Minibinder mutations against a heavy-metal-associated domain

The binder covers the edge of a small β-sheet, part of the sheet's exposed face, and one side of the neighbouring helix. This surface belongs to a heavy-metal-associated domain-containing protein from a Cloacimonadota bacterium. All structures and binding changes here are computational predictions, with no laboratory measurement behind them.

Target sequence, possibly one domain of the protein: MEKTIIIGIDGMRCNSCTANVERELSGLPGVKLVQVDLELEEARVTFDESLVDTQLFDKTIASLGFSVRNITQG

Starting binder: SPKFSIEVPGFRIEKQDGGFVGVISDNVDLDALEKALDEVIKQDPEVKKEAKEAIEEMKEEAEEQGLLTPKKQEALDFAIDFLQ

The binder lays its third strand along the sheet edge, where its G22 makes backbone hydrogen bonds with target K32 and V34, and its second helix crosses the sheet face. Each trial mutates the parent sequence, meaning the best design so far, and is compared with it.

Trial 1 makes E61->W and L67->F. Binder E61, in the second helix, forms a salt bridge with target K32 and sits near the like-charged E2, while loop residue L67 lies against target Q35, D37 and R44. The pair is predicted to be very damaging. The binder can no longer be placed reliably, so the lost salt bridge and added bulk are only possible causes.

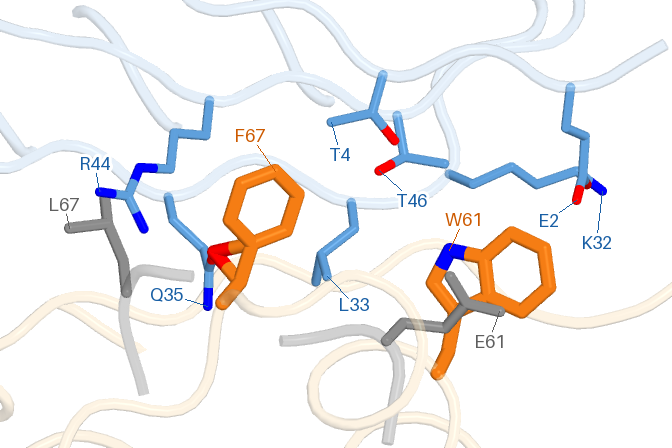
Binder E61->W and L67->F near target K32, Q35 and R44, with old side chains gray, new ones orange and target residues blue. These views use one predicted model apiece and draw its polar contacts as dashes; the text goes by what most predictions agree on, which may be fewer bonds.

Trial 2 combines V21->M, at a third-strand residue resting on target S26, with K72->N, at a third-helix residue hydrogen-bonded to target Q35. The modelled interaction gets weaker. M21 still meets S26, but N72 only grazes Q35, and binder I24 and A62 also lose their contacts with it. Loosening around Q35 may outweigh the hydrogen bonds gained elsewhere.

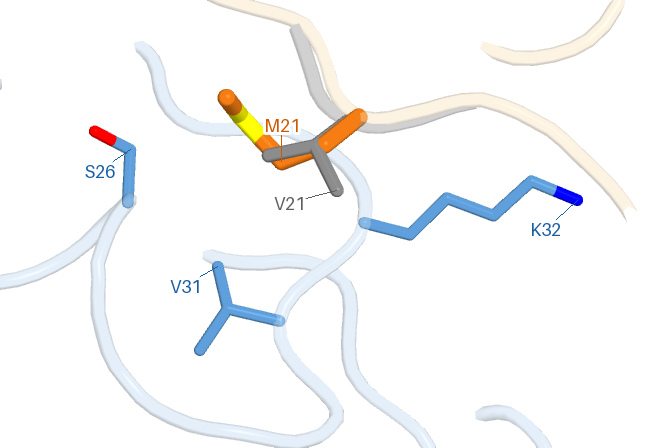
Binder V21->M beside target S26, V31 and K32.

Trial 3 introduces Q65->T and L67->Q. Binder Q65, in the second helix, hydrogen-bonds to target L33, Q35, R44 and T46, and L67 covers target Q35, D37 and R44. The change is predicted to be advantageous, and both mutations enter the parent sequence. T65 keeps bonds to Q35 and R44 and rests against target T4, while Q67 has no lasting contact. Binder A62 and K72 lose their bonds to Q35, but I24 gains backbone bonds to target V34 and V36. Smaller or more polar residues here may let the strands pair more fully.

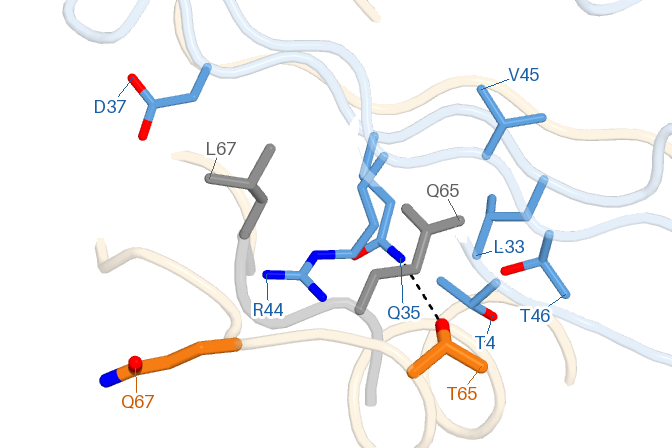
Binder Q65->T and L67->Q with target T4, Q35, D37 and R44.

Trial 4 alters the third strand with V23->Y and I24->V. Binder V23 touches target E22, and I24 leans on target Q35 while pairing with V34 and V36. The modelled interaction gets much weaker, and no dependable arrangement emerges. Tyrosine may be too large to fit beside the target helix, though the shorter residue at 24 could also contribute.

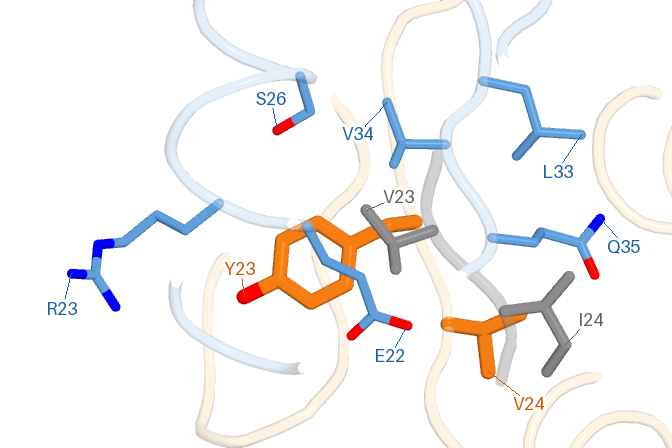
Binder V23->Y and I24->V near target E22, V34 and Q35.

In trial 5, I24->M changes the same side chain over target Q35, and G66->Y replaces a loop glycine that skims target Q35 and R44. The prediction is severely damaging, leaving the binder's position uncertain. Methionine may support the strand less well than β-branched isoleucine, or the loop may need glycine's flexibility.

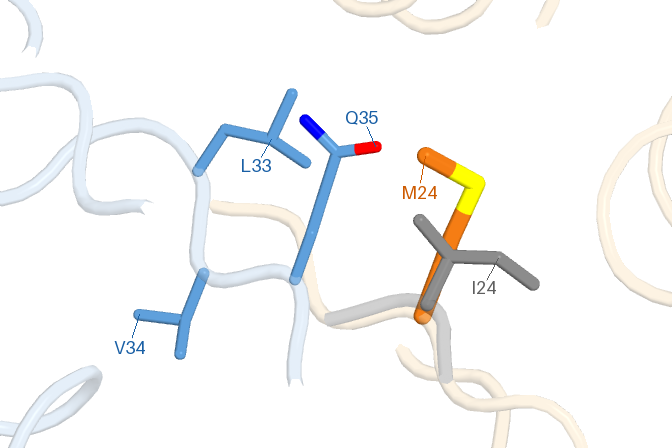
Binder I24->M with target L33, V34 and Q35.

Trial 6 places A62->V and T65->L in the second helix. Binder A62 only brushes target L33 and Q35, while T65 touches target T4 and bonds to Q35 and R44. The modelled interaction gets stronger, and this variant becomes the parent sequence. V62 now sits against L33, whereas L65 makes only glancing contacts. Binder Q67 gains a hydrogen bond to R44 and G10 a backbone bond to target E22, although bonds to target V36 and N15 disappear. Better cover for the hydrophobic L33 is a plausible reason, but neither mutation is tested alone.

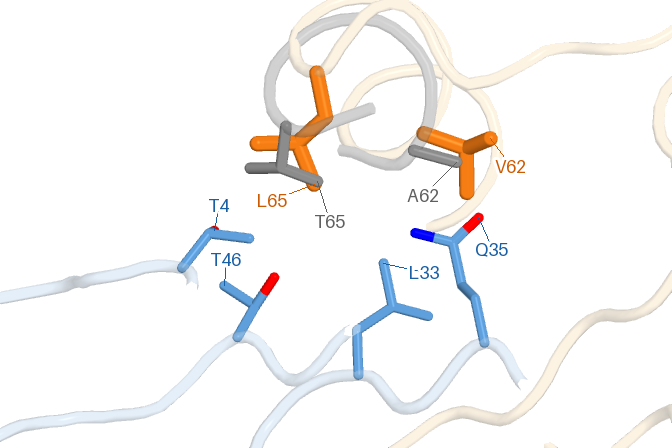
Binder A62->V and T65->L with target T4, L33, Q35 and T46.

Trial 7 changes charges through V23->K and E61->Q. Binder V23 contacts target E22, and E61 bridges to target K32 close to E2. These mutations are predicted to be highly damaging, and the complex has no well-defined geometry. Although lysine could in principle pair with E22, it may fit poorly there, and glutamine gives up the salt bridge.

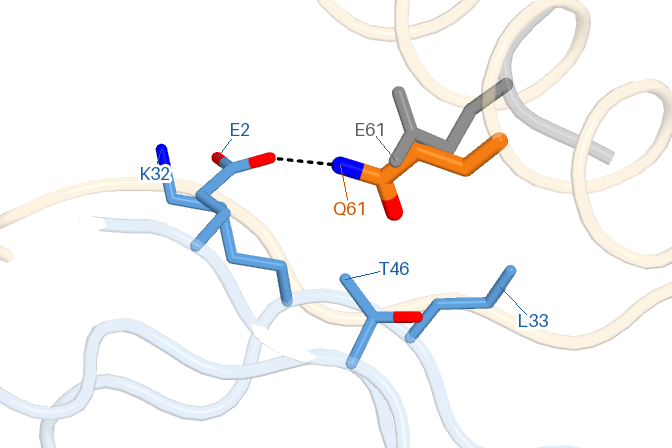
Binder E61->Q near target E2, K32, L33 and T46.

Trial 8 pairs E7->V with I24->V. Binder E7, in the first strand, just reaches target R23, and I24 bonds to the backbone of target V34 while touching Q35. A far weaker modelled interaction results. V24 keeps the backbone bond but loses Q35, and V7 has no stable partner. Isoleucine's extra carbon may matter, as may the negative charge near R23.

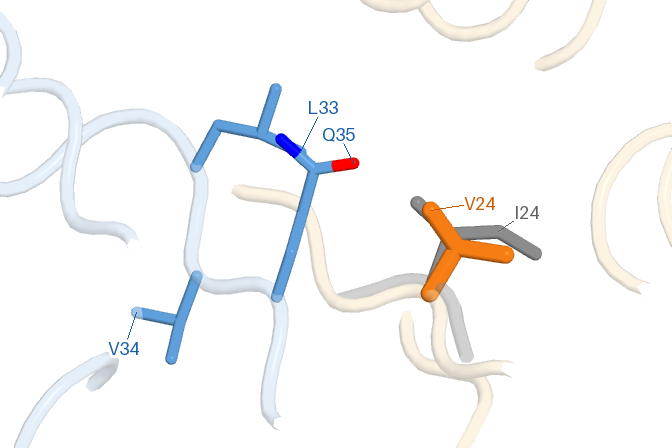
Binder I24->V beside target L33, V34 and Q35.

Trial 9 makes V21->L, at the contact with target S26, and G22->M, where the binder's backbone pairs with target K32 and V34. The combination is predicted to be strongly damaging. The pairing survives, L21 also reaches target V31, and M22 meets target K32 and L33, but binder F20 loses its contact with K32. A long side chain at 22 may crowd its neighbours.

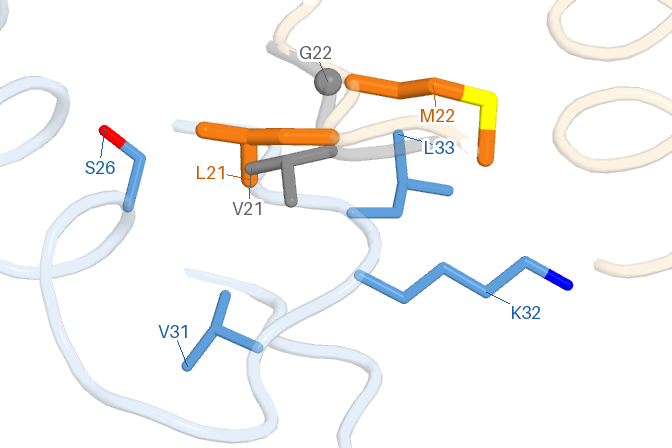
Binder V21->L and G22->M with target S26, V31, K32 and L33.

Trial 10 tests R12->N and Q67->Y. Binder R12, in the second strand, hydrogen-bonds to target S26, and Q67 lies along target R44 and bonds to it. The modelled interaction becomes much weaker. Y67 retains the R44 contacts and adds target Q35, while N12 has no persistent contact. Asparagine's shorter reach is a likely contributor.

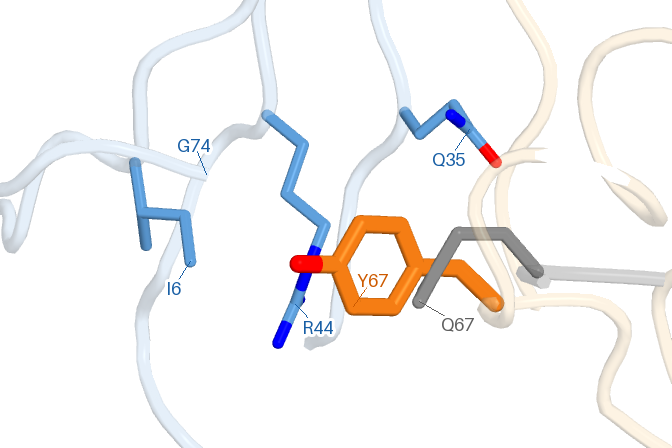
Binder Q67->Y near target Q35 and R44.

Trial 11 uses V21->Q and Q67->M, at binder residues facing target S26 and R44 respectively. This is predicted to be very damaging. Q21 bonds to the backbone of target S26 and V31, and M67 touches target Q35 and R44 without a hydrogen bond. Binder V62 also leaves target L33, and K72 loses a bond to Q35 that has returned in the parent sequence. The losses across the sheet face may outweigh the gains.

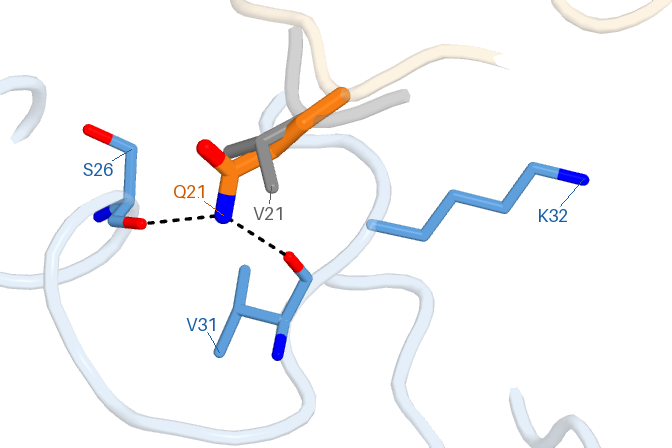
Binder V21->Q with target S26, V31 and K32.

Trial 12 brings in R12->F and Q67->L, replacing the binder's hydrogen-bond partners for target S26 and R44. The modelled interaction weakens sharply. Both new side chains still touch those residues, and strand pairing extends to target V36, but the bonds to S26 and R44 vanish, along with binder K72's bond to target Q35. Hydrophobic contact seems a poor substitute at these polar sites.

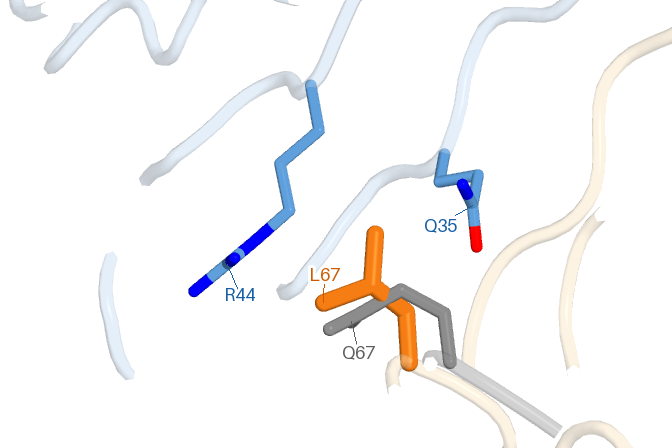
Binder Q67->L beside target Q35 and R44.

Trial 13 combines S25->R, at a loop residue in faint contact with target E22 and V36, with K72->Q, at the lysine bonded to target Q35. The predicted effect is heavily damaging. Yet R25 forms a salt bridge with E22, bonds to target N15 and lies against target T18, V36 and L38, and backbone pairing grows. Q72 does lose the Q35 bond, but the contacts do not readily explain so large a decline.

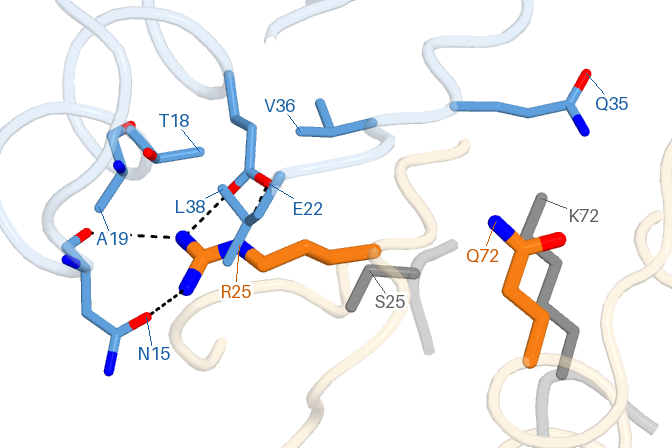
Binder S25->R and K72->Q with target N15, E22, Q35 and V36.

Trial 14 joins V21->Q with M58->K. Binder V21 rests on target S26, and M58, in the second helix, on target L33. The modelled interaction is far weaker, with no trustworthy placement of the binder. A charge against L33 is probably unfavorable, though Q21 also appears in the damaging pair of trial 11.

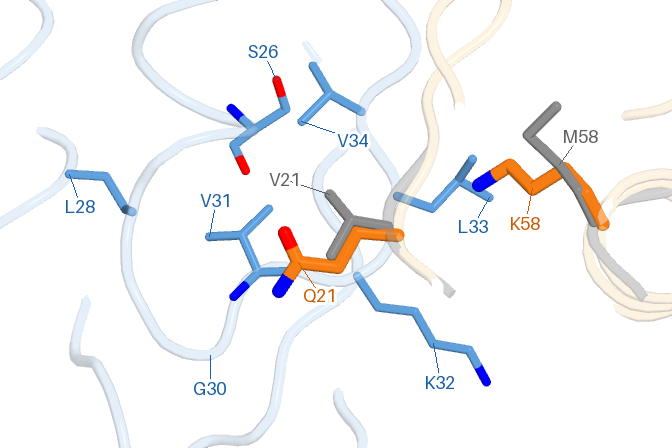
Binder V21->Q and M58->K, laid onto the parent sequence's pose, near target S26, V31, K32 and L33.

Trial 15 makes G22->A and the reversion L65->T. Binder G22 pairs with target K32 and V34, and L65 lightly touches target T4, L33, Q35 and T46. The result is predicted to be damaging. A22 preserves the pairing and T65 regains bonds to target Q35 and R44, but binder M58 parts from L33, and G10 and Q67 lose their hydrogen bonds to the target. Either mutation could be shifting how the binder sits.

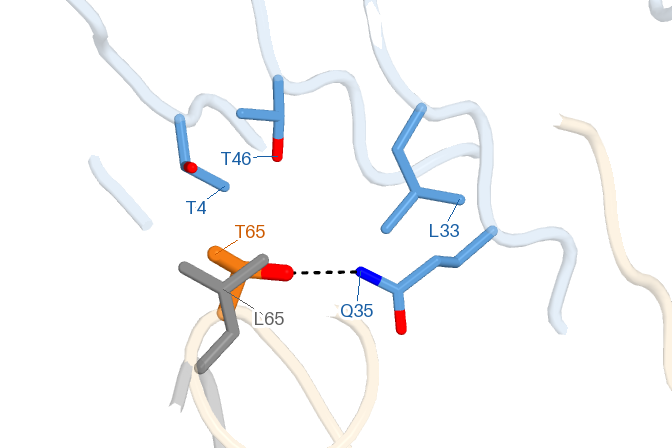
Binder L65->T with target T4, L33, Q35 and T46.

Trial 16 introduces E7->Y, at the fringe of target R23, and V23->R, at the contact with target E22. The modelled interaction gets much weaker, and the binding arrangement is unresolved. As with tyrosine and lysine, position 23 may lack room for arginine, although each comes with a second mutation.

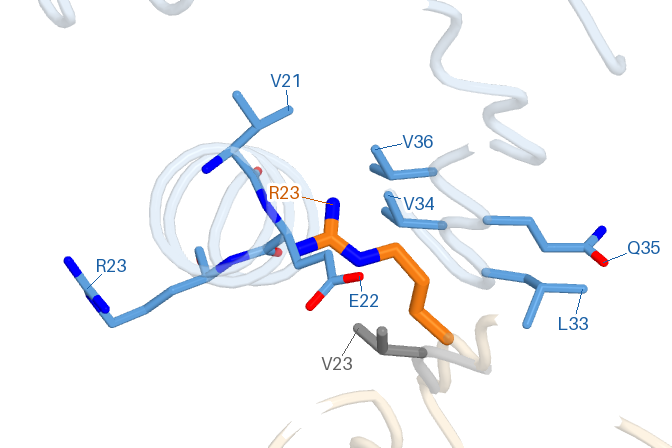
Binder V23->R, laid onto the parent sequence's pose, near target E22, R23, V34 and V36.

The best design overall comes from trial 6. It differs from the start by A62->V, Q65->L and L67->Q, and its interface is confidently modelled and predicted to be stronger.

Final binder: SPKFSIEVPGFRIEKQDGGFVGVISDNVDLDALEKALDEVIKQDPEVKKEAKEAIEEMKEEVEELGQLTPKKQEALDFAIDFLQ

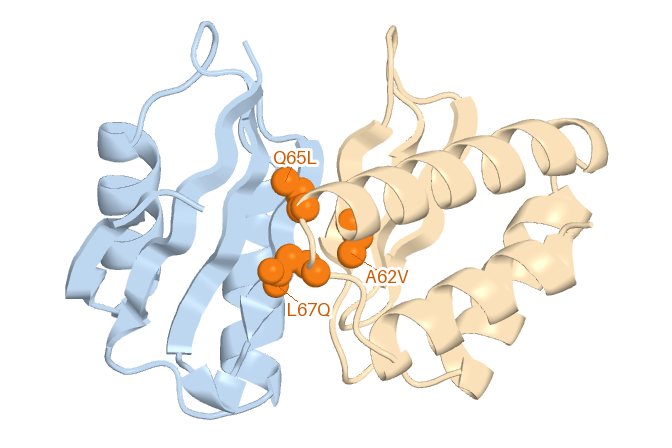
The whole final complex, with the target pale blue, the binder pale orange and side chains that differ from the start as orange spheres.

Against this target, the predictions favor a binder strand that pairs with the backbone of target K32 and V34, with glycine at binder position 22 amid the β-branched V21, V23 and I24. They favor hydrophobic cover for target L33 from binder M58 and V62, with leucine nearby at 65, and the best design keeps F20 against target K32. Around this centre they favor polar side chains with enough reach: binder R12 for target S26, E61 for K32, Q67 for R44 and K72 for Q35.

Since mutations come in pairs, these preferences for single positions are inferences. The predictions argue against enlarging binder residues 21 to 23, shortening I24, placing a charge on the L33 patch, or trading the surrounding hydrogen bonds for hydrophobic bulk. Extra contacts alone are a poor guide, because several variants gain them while their modelled interaction gets weaker.